# Designing for a Surface of Prolines, Alanines and Charges

Some protein surfaces offer a binder an obvious handle. This one offers a mixture. Its loops expose prolines, a valine, a glycine and an acidic residue, and the neighboring helices add small alanines between arginines and another acid. Prolines and alanines reward close apolar contact but give side chains little to hydrogen-bond with, while the charged residues call for partners of opposite charge. A binder has to satisfy both on one small footprint.

The target is a bacterial ABM domain-containing protein, and the binder is an 80-residue minibinder. Every structure and every outcome below is computed, not measured, so experiments could disagree.

Target sequence: MSTAAERKEQSEMTNFVLINPFEVPDEVGDDRFLEGWGRAADYMRSQRGFVGSRLHRAVSPDPRFRFVNVAEWASPQDFRAAVTSPEFRAMAAGTPPNHPALYEVVRVV

Starting binder: MSEYAERLVPAIRFLLGEARETVEKMNKEQKYAAYQVKRMIEAINEYTEELIEEGGDPEIIKEIEEEKEEIIEKFKKVMS

Modelled complex:
């Protein structure tokens, strides 16, 4: 019987991933963007349900999205509470255009 | 002042600081910076309305509005 393995696999399939591509204008340097992102990450790190985040820089030429954030959250409710908080909304007002959404895994290869 | 109002005050002050810094560093040809300032002022207005609805301290609200108007005046001078 592999009940523990089945529960772990099912638990891993219920995790949620925030994917947020940023359209960072050329006039905004990488360091300036990273400083702003870092403040938001510091806030999110302490929020219930936050698991972790990885910010990716584009390596392709002339990218539409110079940075893409990929973060794992334990639940959509915890994610929504964090992004609707007054603290996060204030930080988001000055952020370059971005397109966040929460996803779940539907296929693995 | 309610717990939510207590959280709004530092959020508004953060926006004021970011808007001021942006205005102080920009020139009229920086269209993205101008867009950012406008968005931040809109957020300050929205949060200030929420603070008023939550029974925020009138003296704090007055200070916020005065600083916001100072930033708007500086922004107008930069863009003129």
């Amino acid at each position: 019987m592999s009940t523990a393995a089945e529960r772990k696999e099912q638990s891993e399939m219920t995790n949620f991933v925030l994917i947020n591509p940023f359209e960072v204008p050329d006039e905004v340097g990488d360091d300036r963007f990273l400083e702003g992102w870092g403040r938001a990450a510091d806030y999110m790190r302490s929020q219930r349900g936050f698991v972790g985040s990885r910010l990716h820089r584009a390596v392709s030429p002339d990218p539409r999205f110079r940075f893409v954030n990929v973060a794992e959250w334990a639940s959509p409710q915890d994610f929504r509470a964090a992004v609707t908080s007054p603290e996060f909304r204030a930080m988001a007002a000055g952020t370059p255009p971005n397109h966040p959404a929460l996803y779940e895994v539907v296929r693995v290869v | 002042m309610s717990e939510y109002a207590e959280r709004l005050v530092p959020a508004i002050r953060f926006l004021l600081g970011e808007a001021r810094e942006t205005v102080e560093k920009m020139n009229k040809e920086q269209k993205y910076a101008a867009y950012q300032v406008k968005r931040m002022i809109e957020a300050i207005n929205e949060y200030t309305e929420e603070l008023i609805e939550e029974g925020g301290d009138p003296e704090i609200i007055k200070e916020i509005e005065e600083e916001k108007e100072e930033i708007i005046e500086k922004f107008k001078k930069v863009m003129s």

Two binder helices make the contacts. In helix 1, Y4, R7 and A11 sit against the target's P86, and F14 and L15 lie by its A90. In helix 2, Y32 meets the proline loops, Q36 reaches G94, and E46, Y47 and E50 gather around R89. Each variant below is built on the best design so far and compared with it.

## Position 32 and the proline loops

Binder Y32 packs against the target's P25, E27, V28, P96 and P97, while R39, further along helix 2, only grazes A92, A93 and T95. What happens with Y32K/R39L?

Prediction: the pair is predicted to diminish binding strongly, so the starting design stays in place. The model can't place either new side chain with confidence. A likely factor is lysine's charge, which suits this mostly apolar patch poorly, but the two changes can't be separated.

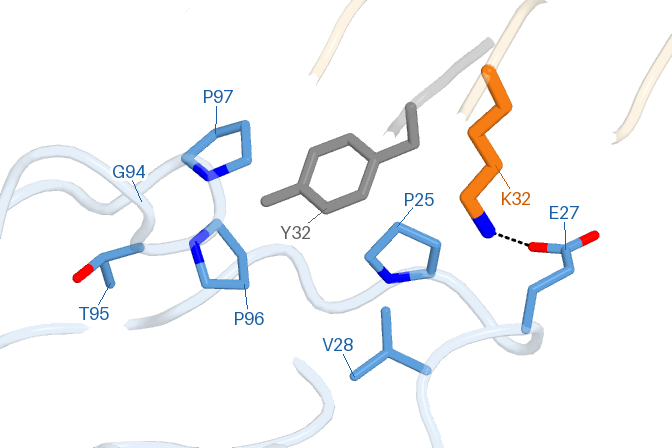
Close-up of Y32K near the target's P25, E27, V28, G94, T95, P96 and P97, with the old side chain gray, the new one orange and the target blue. Dashes in these pictures mark polar contacts in a single prediction; the discussion ignores those that don't recur across predictions.

What if Y32 loses only its hydroxyl, as Y32F?

Prediction: this single change is predicted to boost binding strongly, and it is carried forward. F32 still packs on P25, E27, V28 and P96, though no longer on P97, and its own backbone now hydrogen-bonds to E27. Removing a polar group from a largely apolar contact probably helps.

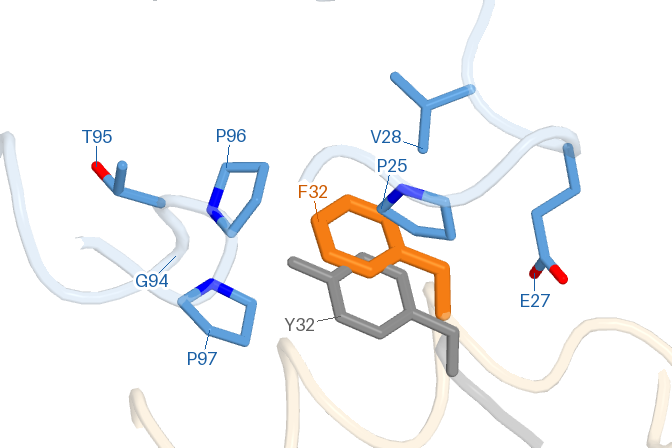
Close-up of Y32F beside the target's P25, E27, V28, G94, T95, P96 and P97.

## Helix 1 at A90, and the loops again

Binder L15 packs on the target's A90. Can the slightly smaller valine, L15V, do the same job?

Prediction: L15V is predicted to diminish binding strongly and is dropped. V15 has no reliable modelled position, so the contacts say little. Valine's shorter side chain may simply fill less of the space beside A90.

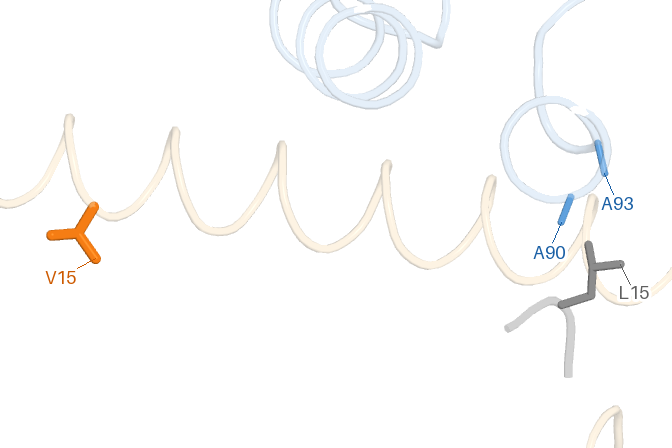
L15V laid onto the earlier design's pose, near the target's A90 and A93.

F32 now covers P25, E27, V28 and P96, and R39 lightly touches A93. Would a flexible apolar chain at 32 serve as well, in F32M/R39N?

Prediction: the variant is predicted to diminish binding strongly, and F32 and R39 remain. Neither replacement is placed with confidence. Methionine is apolar but not aromatic, so the loss of the ring is a plausible cause, though R39N may share the blame.

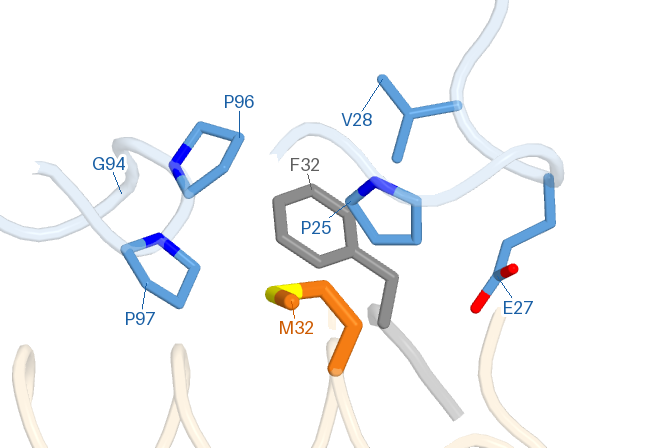
Close-up of F32M near the target's P25, E27, V28, G94, P96 and P97.

## Helix 2 along A93, G94 and P97

Binder M40 only brushes the target's A93, and T48 has no steady target contact. Does M40Y/T48L make more of this stretch?

Prediction: the pair is predicted to boost binding, and both changes are carried forward. Y40 packs on A93 and G94, and the R39 side chain gains a hydrogen bond to the backbone of A93. The larger aromatic residue at 40 probably adds useful contact. L48 still touches nothing steadily, but its share in the gain remains untested.

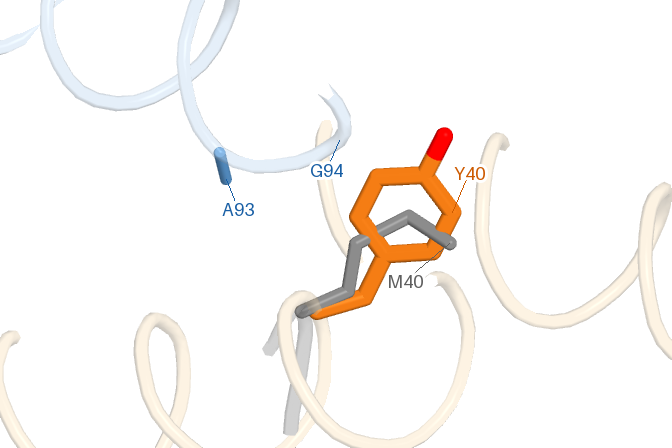
Close-up of M40Y beside the target's A93 and G94.

Binder L8 packs on P86 and Y35 packs on P97. Does trimming both, as L8V/Y35F, matter?

Prediction: binding is predicted to stay about the same, so the best design so far is kept. V8 still packs on P86 and F35 on P97. The preserved apolar contacts offer a likely reason, although two small opposing effects could also cancel.

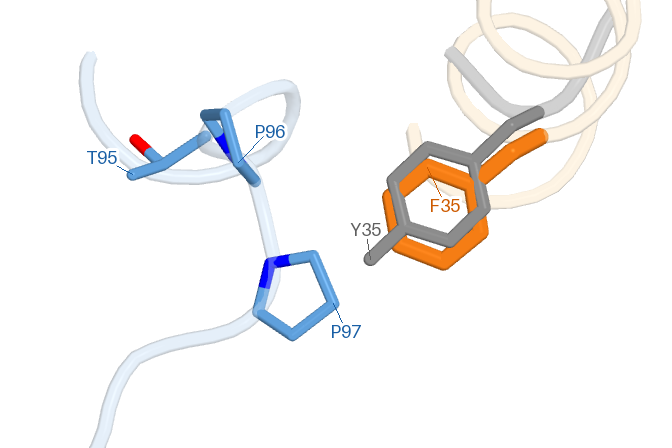
Close-up of Y35F near the target's T95, P96 and P97.

## Between A90 and R89

Here L15, which packs on A90, becomes lysine, and E46, which lies loosely near R89, becomes the shorter aspartate. Can L15K/E46D gain from the added polarity?

Prediction: the variant is predicted to diminish binding strongly and is set aside. Yet K15 packs on A90 and A93 and hydrogen-bonds to their backbones, and Y35 gains a bond to the backbone of T95, while R39 loses its bond to A93. Placing a charge among alanines may cost more than these contacts return. D46 still sits loosely near R89.

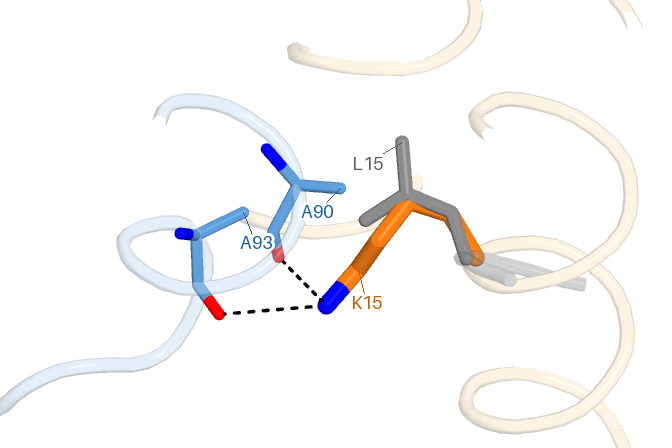
Close-up of L15K near the target's A90 and A93.

Binder R39 hydrogen-bonds to the backbone of A93. Y47 packs on P86 and R89 and hydrogen-bonds to the backbone of P86. What does R39K/Y47L do to this arrangement?

Prediction: the pair is predicted to boost binding, and both changes are carried forward. That is surprising from the contacts alone: K39 only skims A93, and L47 keeps R89 but loses P86. The listed contacts don't explain the gain, and neither change can claim it.

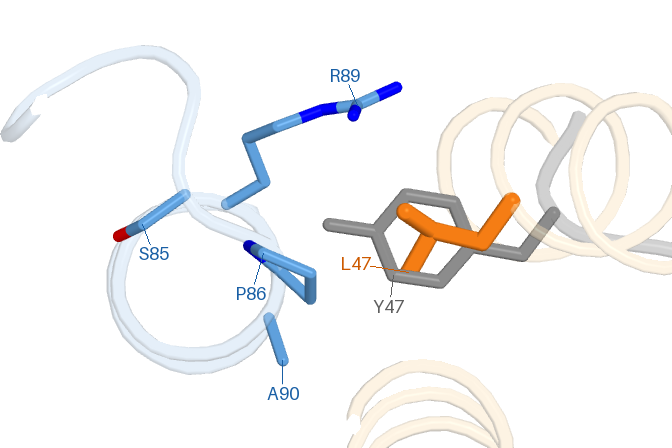
Close-up of Y47L near the target's S85, P86, R89 and A90.

## From E87 to the alanine helix

Binder R7 packs on P86 and forms a salt bridge with the target's E87, while Y35 packs on P97. Can R7Y/Y35R trade one set of interactions for another?

Prediction: the swap is predicted to diminish binding, and the best design so far is unchanged. Y7 keeps P86 but has no charge to offer E87. R35 stays on P97 and adds a hydrogen bond to the backbone of T95. Losing the pairing with E87 is a reasonable suspect, but Y35R could also contribute.

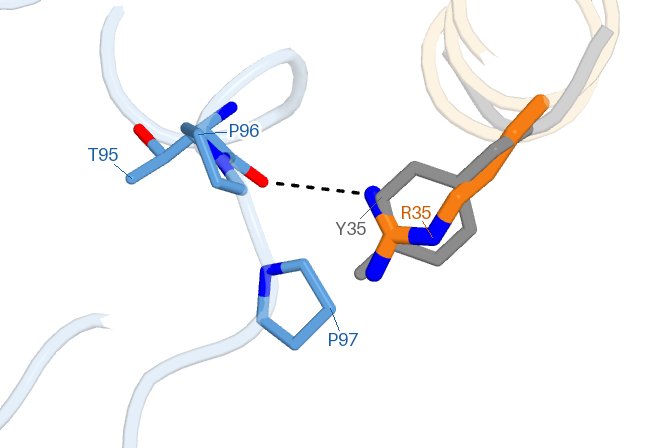
Close-up of Y35R near the target's T95, P96 and P97.

F14 and L15 both pack on A90. Would two tyrosines, F14Y/L15Y, cover the alanines better?

Prediction: the variant is predicted to diminish binding strongly, and neither tyrosine is kept. Y14 stays on A90, while Y15 packs on R89, A90 and A93 and hydrogen-bonds to their backbones. Meanwhile F32 loses R32 of the target, and Q36 loses both R32 and its packing on G94. The added bulk may disturb contacts elsewhere, though the pair hides which tyrosine matters more.

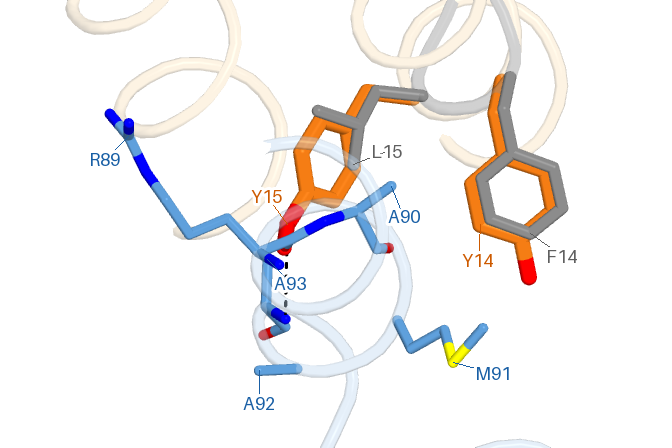
Close-up of L15Y and F14Y near the target's R89, A90, M91, A92 and A93.

Binder Y35 packs on P97, and Y40 packs on A93 and G94. How much rests on these two aromatic residues when they become Y35G/Y40I?

Prediction: losing both is predicted to diminish binding strongly, so both tyrosines stay. The model is unsure where G35 and I40 lie. Glycine has no side chain to cover P97 and isoleucine has no aromatic ring, so lost contact is a fair guess, with the blame undivided.

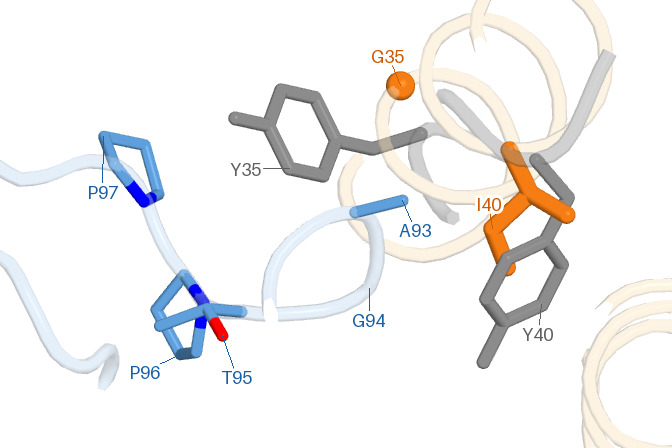
Close-up of Y40I and Y35G near the target's A93, G94, T95, P96 and P97.

## R89, P86 and the way back to the loops

Binder A43 just reaches A93, while E50 forms a salt bridge with R89. Can the acid change places, with A43E/E50W?

Prediction: binding is predicted to hold about level, and the variant is not adopted. E43 packs on R89 and A93 and forms its own salt bridge with R89, while W50 packs on P86. The likely reason is that R89 keeps an acidic partner.

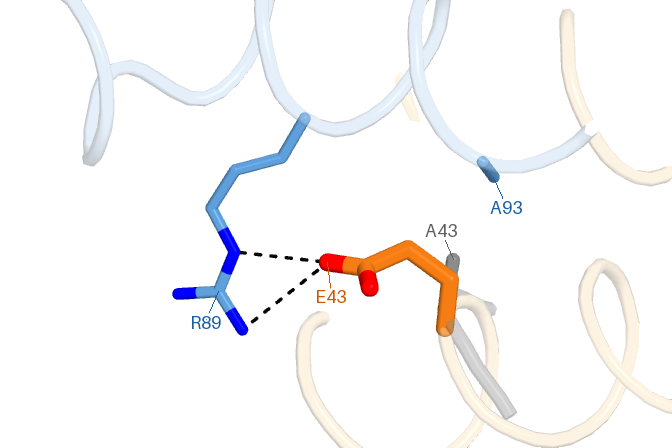
Close-up of A43E near the target's R89 and A93.

Binder A11 packs on P86. F32 packs on P25, E27, V28, R32 and P96, with its backbone bonded to E27. Can a larger residue at 11 and a smaller one at 32 work together, as A11M/F32V?

Prediction: the pair is predicted to diminish binding strongly, leaving A11 and F32 in place. Neither M11 nor V32 is positioned with confidence. Valine is smaller than phenylalanine and not aromatic, which may leave the loops poorly covered, but A11M may also do harm.

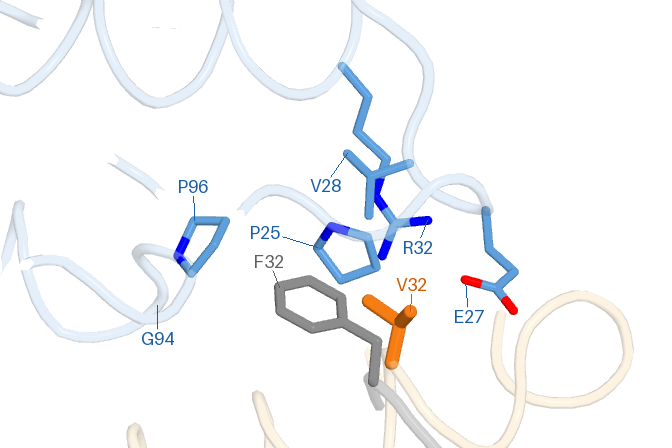
Close-up of F32V near the target's P25, E27, V28, R32, G94 and P96.

## Helix 1 from P86 to A90

F14 packs on A90, and A33 in helix 2 lightly touches E27. Does F14M/A33K alter much?

Prediction: binding is predicted to be about unchanged, and the best design so far stands. M14 packs on A90 and M91, while K33 makes no steady contact. F32 and Q36 both lose R32. Methionine is also large and apolar, which may be enough beside A90.

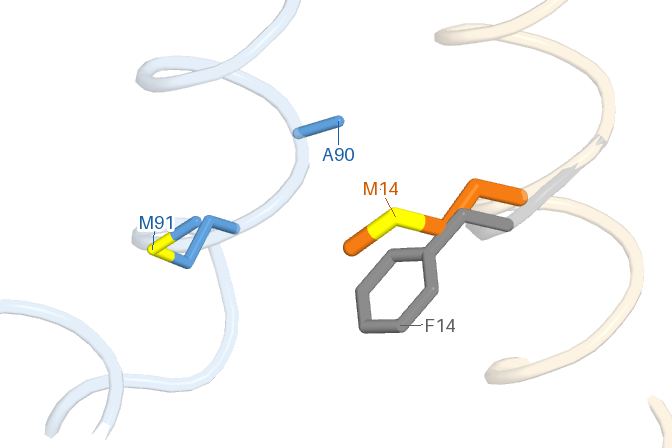
Close-up of F14M near the target's A90 and M91.

R7 packs on P86 and pairs with E87, and F32 holds the loops through P25, E27, V28, R32 and P96. Can isoleucine replace both, in R7I/F32I?

Prediction: the double change is predicted to diminish binding strongly and goes no further. Neither isoleucine gets a dependable position. Isoleucine can't supply R7's charge or F32's ring, and either loss could be responsible.

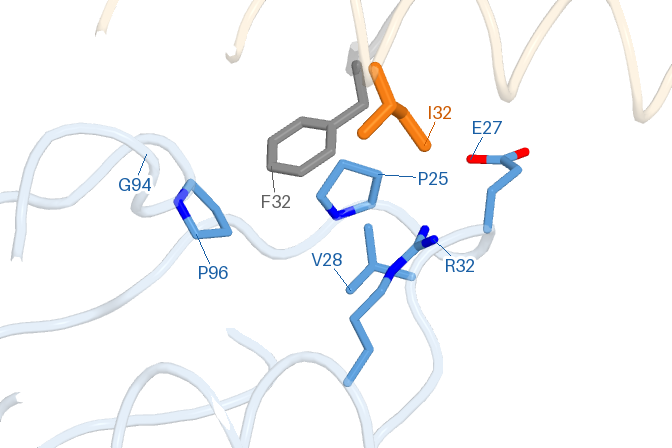
Close-up of F32I near the target's P25, E27, V28, R32, G94 and P96.

Binder Y4 packs on P86 and hydrogen-bonds to R89, and F14 packs on A90. What follows from Y4W/F14I?

Prediction: there is about no predicted change in binding, so Y4 and F14 are retained. W4 keeps P86 but loses the bond to R89, and I14 keeps A90. Y35 gains P96 as Q36 loses R32. Retained apolar packing at both sites probably accounts for the small effect.

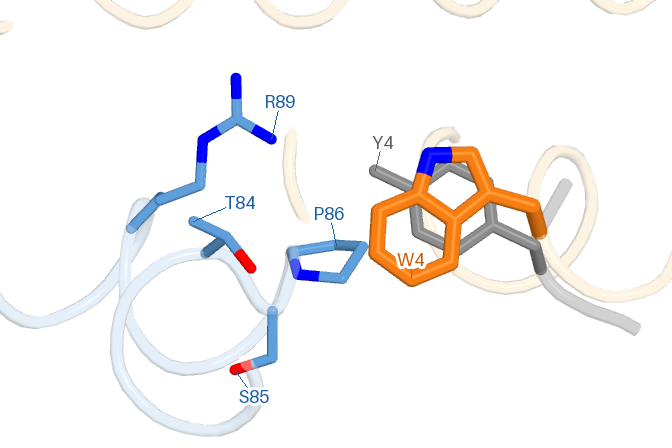
Close-up of Y4W near the target's T84, S85, P86 and R89.

What does F14M do alone, where F14 packs on A90?

Prediction: it is predicted to leave binding about where it was, and F14 stays. M14 packs on A90 and M91. Position 14 seems not to need an aromatic ring, provided a sizeable apolar side chain remains.

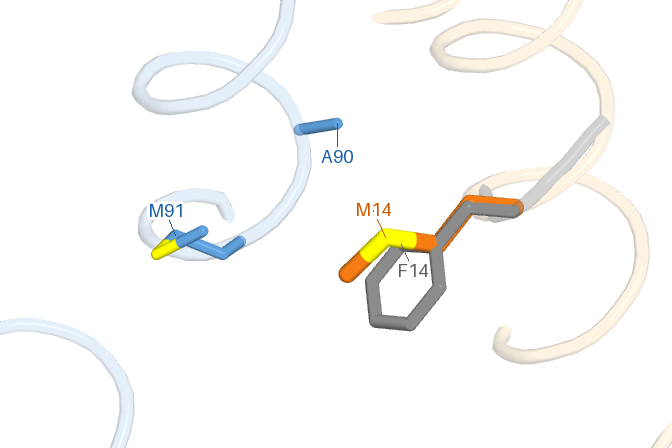
Close-up of F14M alone, beside the target's A90 and M91.

## Q36, L15 and the space between helices

Binder Q36 hydrogen-bonds to R32 and to the backbone of G94, on which it also packs. E50 forms a salt bridge with R89. Would more apolar surface at 36 pay off in Q36F/E50D?

Prediction: the variant is predicted to diminish binding strongly, and Q36 and E50 are kept. F36 packs on V28, G94 and P96, but F32 loses R32 and P96. D50 still pairs with R89. Phenylalanine's side chain can't replace glutamine's hydrogen bonds, which makes Q36F the likelier cause, though not a proven one.

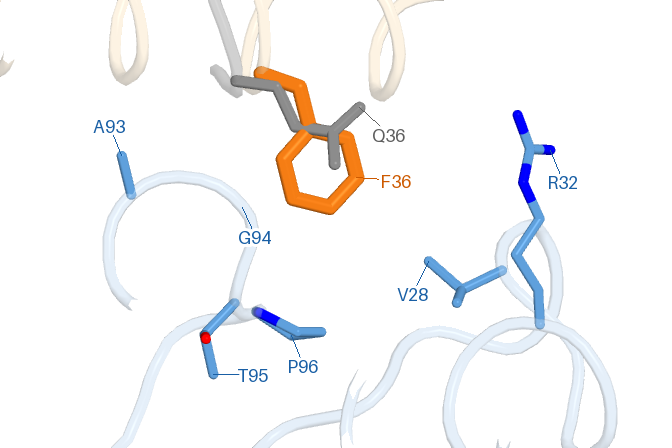
Close-up of Q36F near the target's V28, R32, A93, G94, T95 and P96.

L15 packs on A90. Would a larger apolar residue, L15F, do more?

Prediction: L15F is predicted to diminish binding strongly, and L15 stays. F15 touches more of the target, packing on R89, A90 and A93, but Q36 loses its bond to R32. The extra bulk may cost more than the added contact gives.

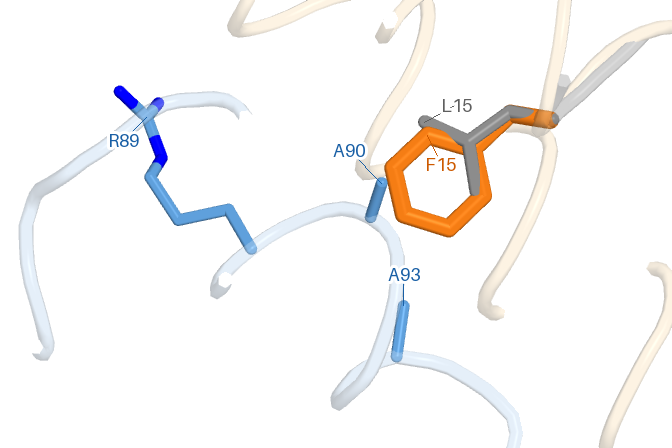
Close-up of L15F near the target's R89, A90 and A93.

## What this target wants from a binder

The best design overall is the starting binder with Y32F, R39K, M40Y, Y47L and T48L, and it is predicted to bind far better than the start.

Final binder: MSEYAERLVPAIRFLLGEARETVEKMNKEQKFAAYQVKKYIEAINELLEELIEEGGDPEIIKEIEEEKEEIIEKFKKVMS

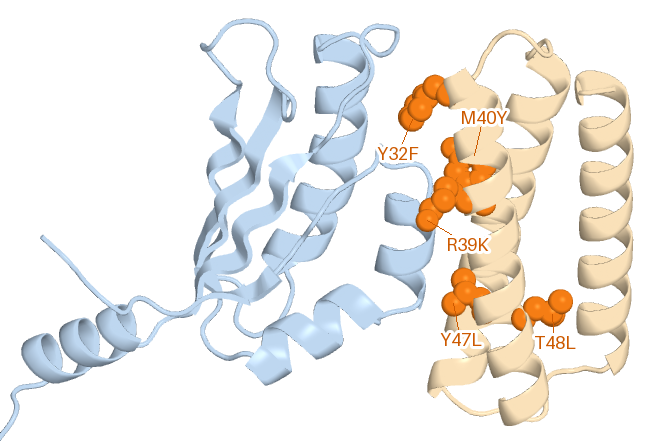
The whole final complex, with the target pale blue, the binder pale orange and the side chains that differ from the start shown as orange spheres.

The predictions favor phenylalanine at position 32, against the target's P25, E27, V28 and P96. Its advantage over tyrosine is tested alone. Lysine, methionine, valine and isoleucine all do much worse there, but always beside a second change.

Position 15, by A90, favors leucine: valine and phenylalanine each fail alone, so both less and more bulk look costly. Lysine and tyrosine also do badly in pairs. Extra contacts are no guarantee of a better prediction here. Position 14 is more forgiving, since methionine matches phenylalanine and isoleucine seems to as well.

For the charged residues, the predictions favor keeping an acid near R89 and, more tentatively, R7 opposite E87. Q36 is best left polar, to hydrogen-bond with R32 and G94. Tyrosine at 40 looks useful over A93 and G94, and an aromatic residue at 35 looks safe against P97, though neither is tested alone. The gain from R39K/Y47L is best treated as a joint result without a clear cause.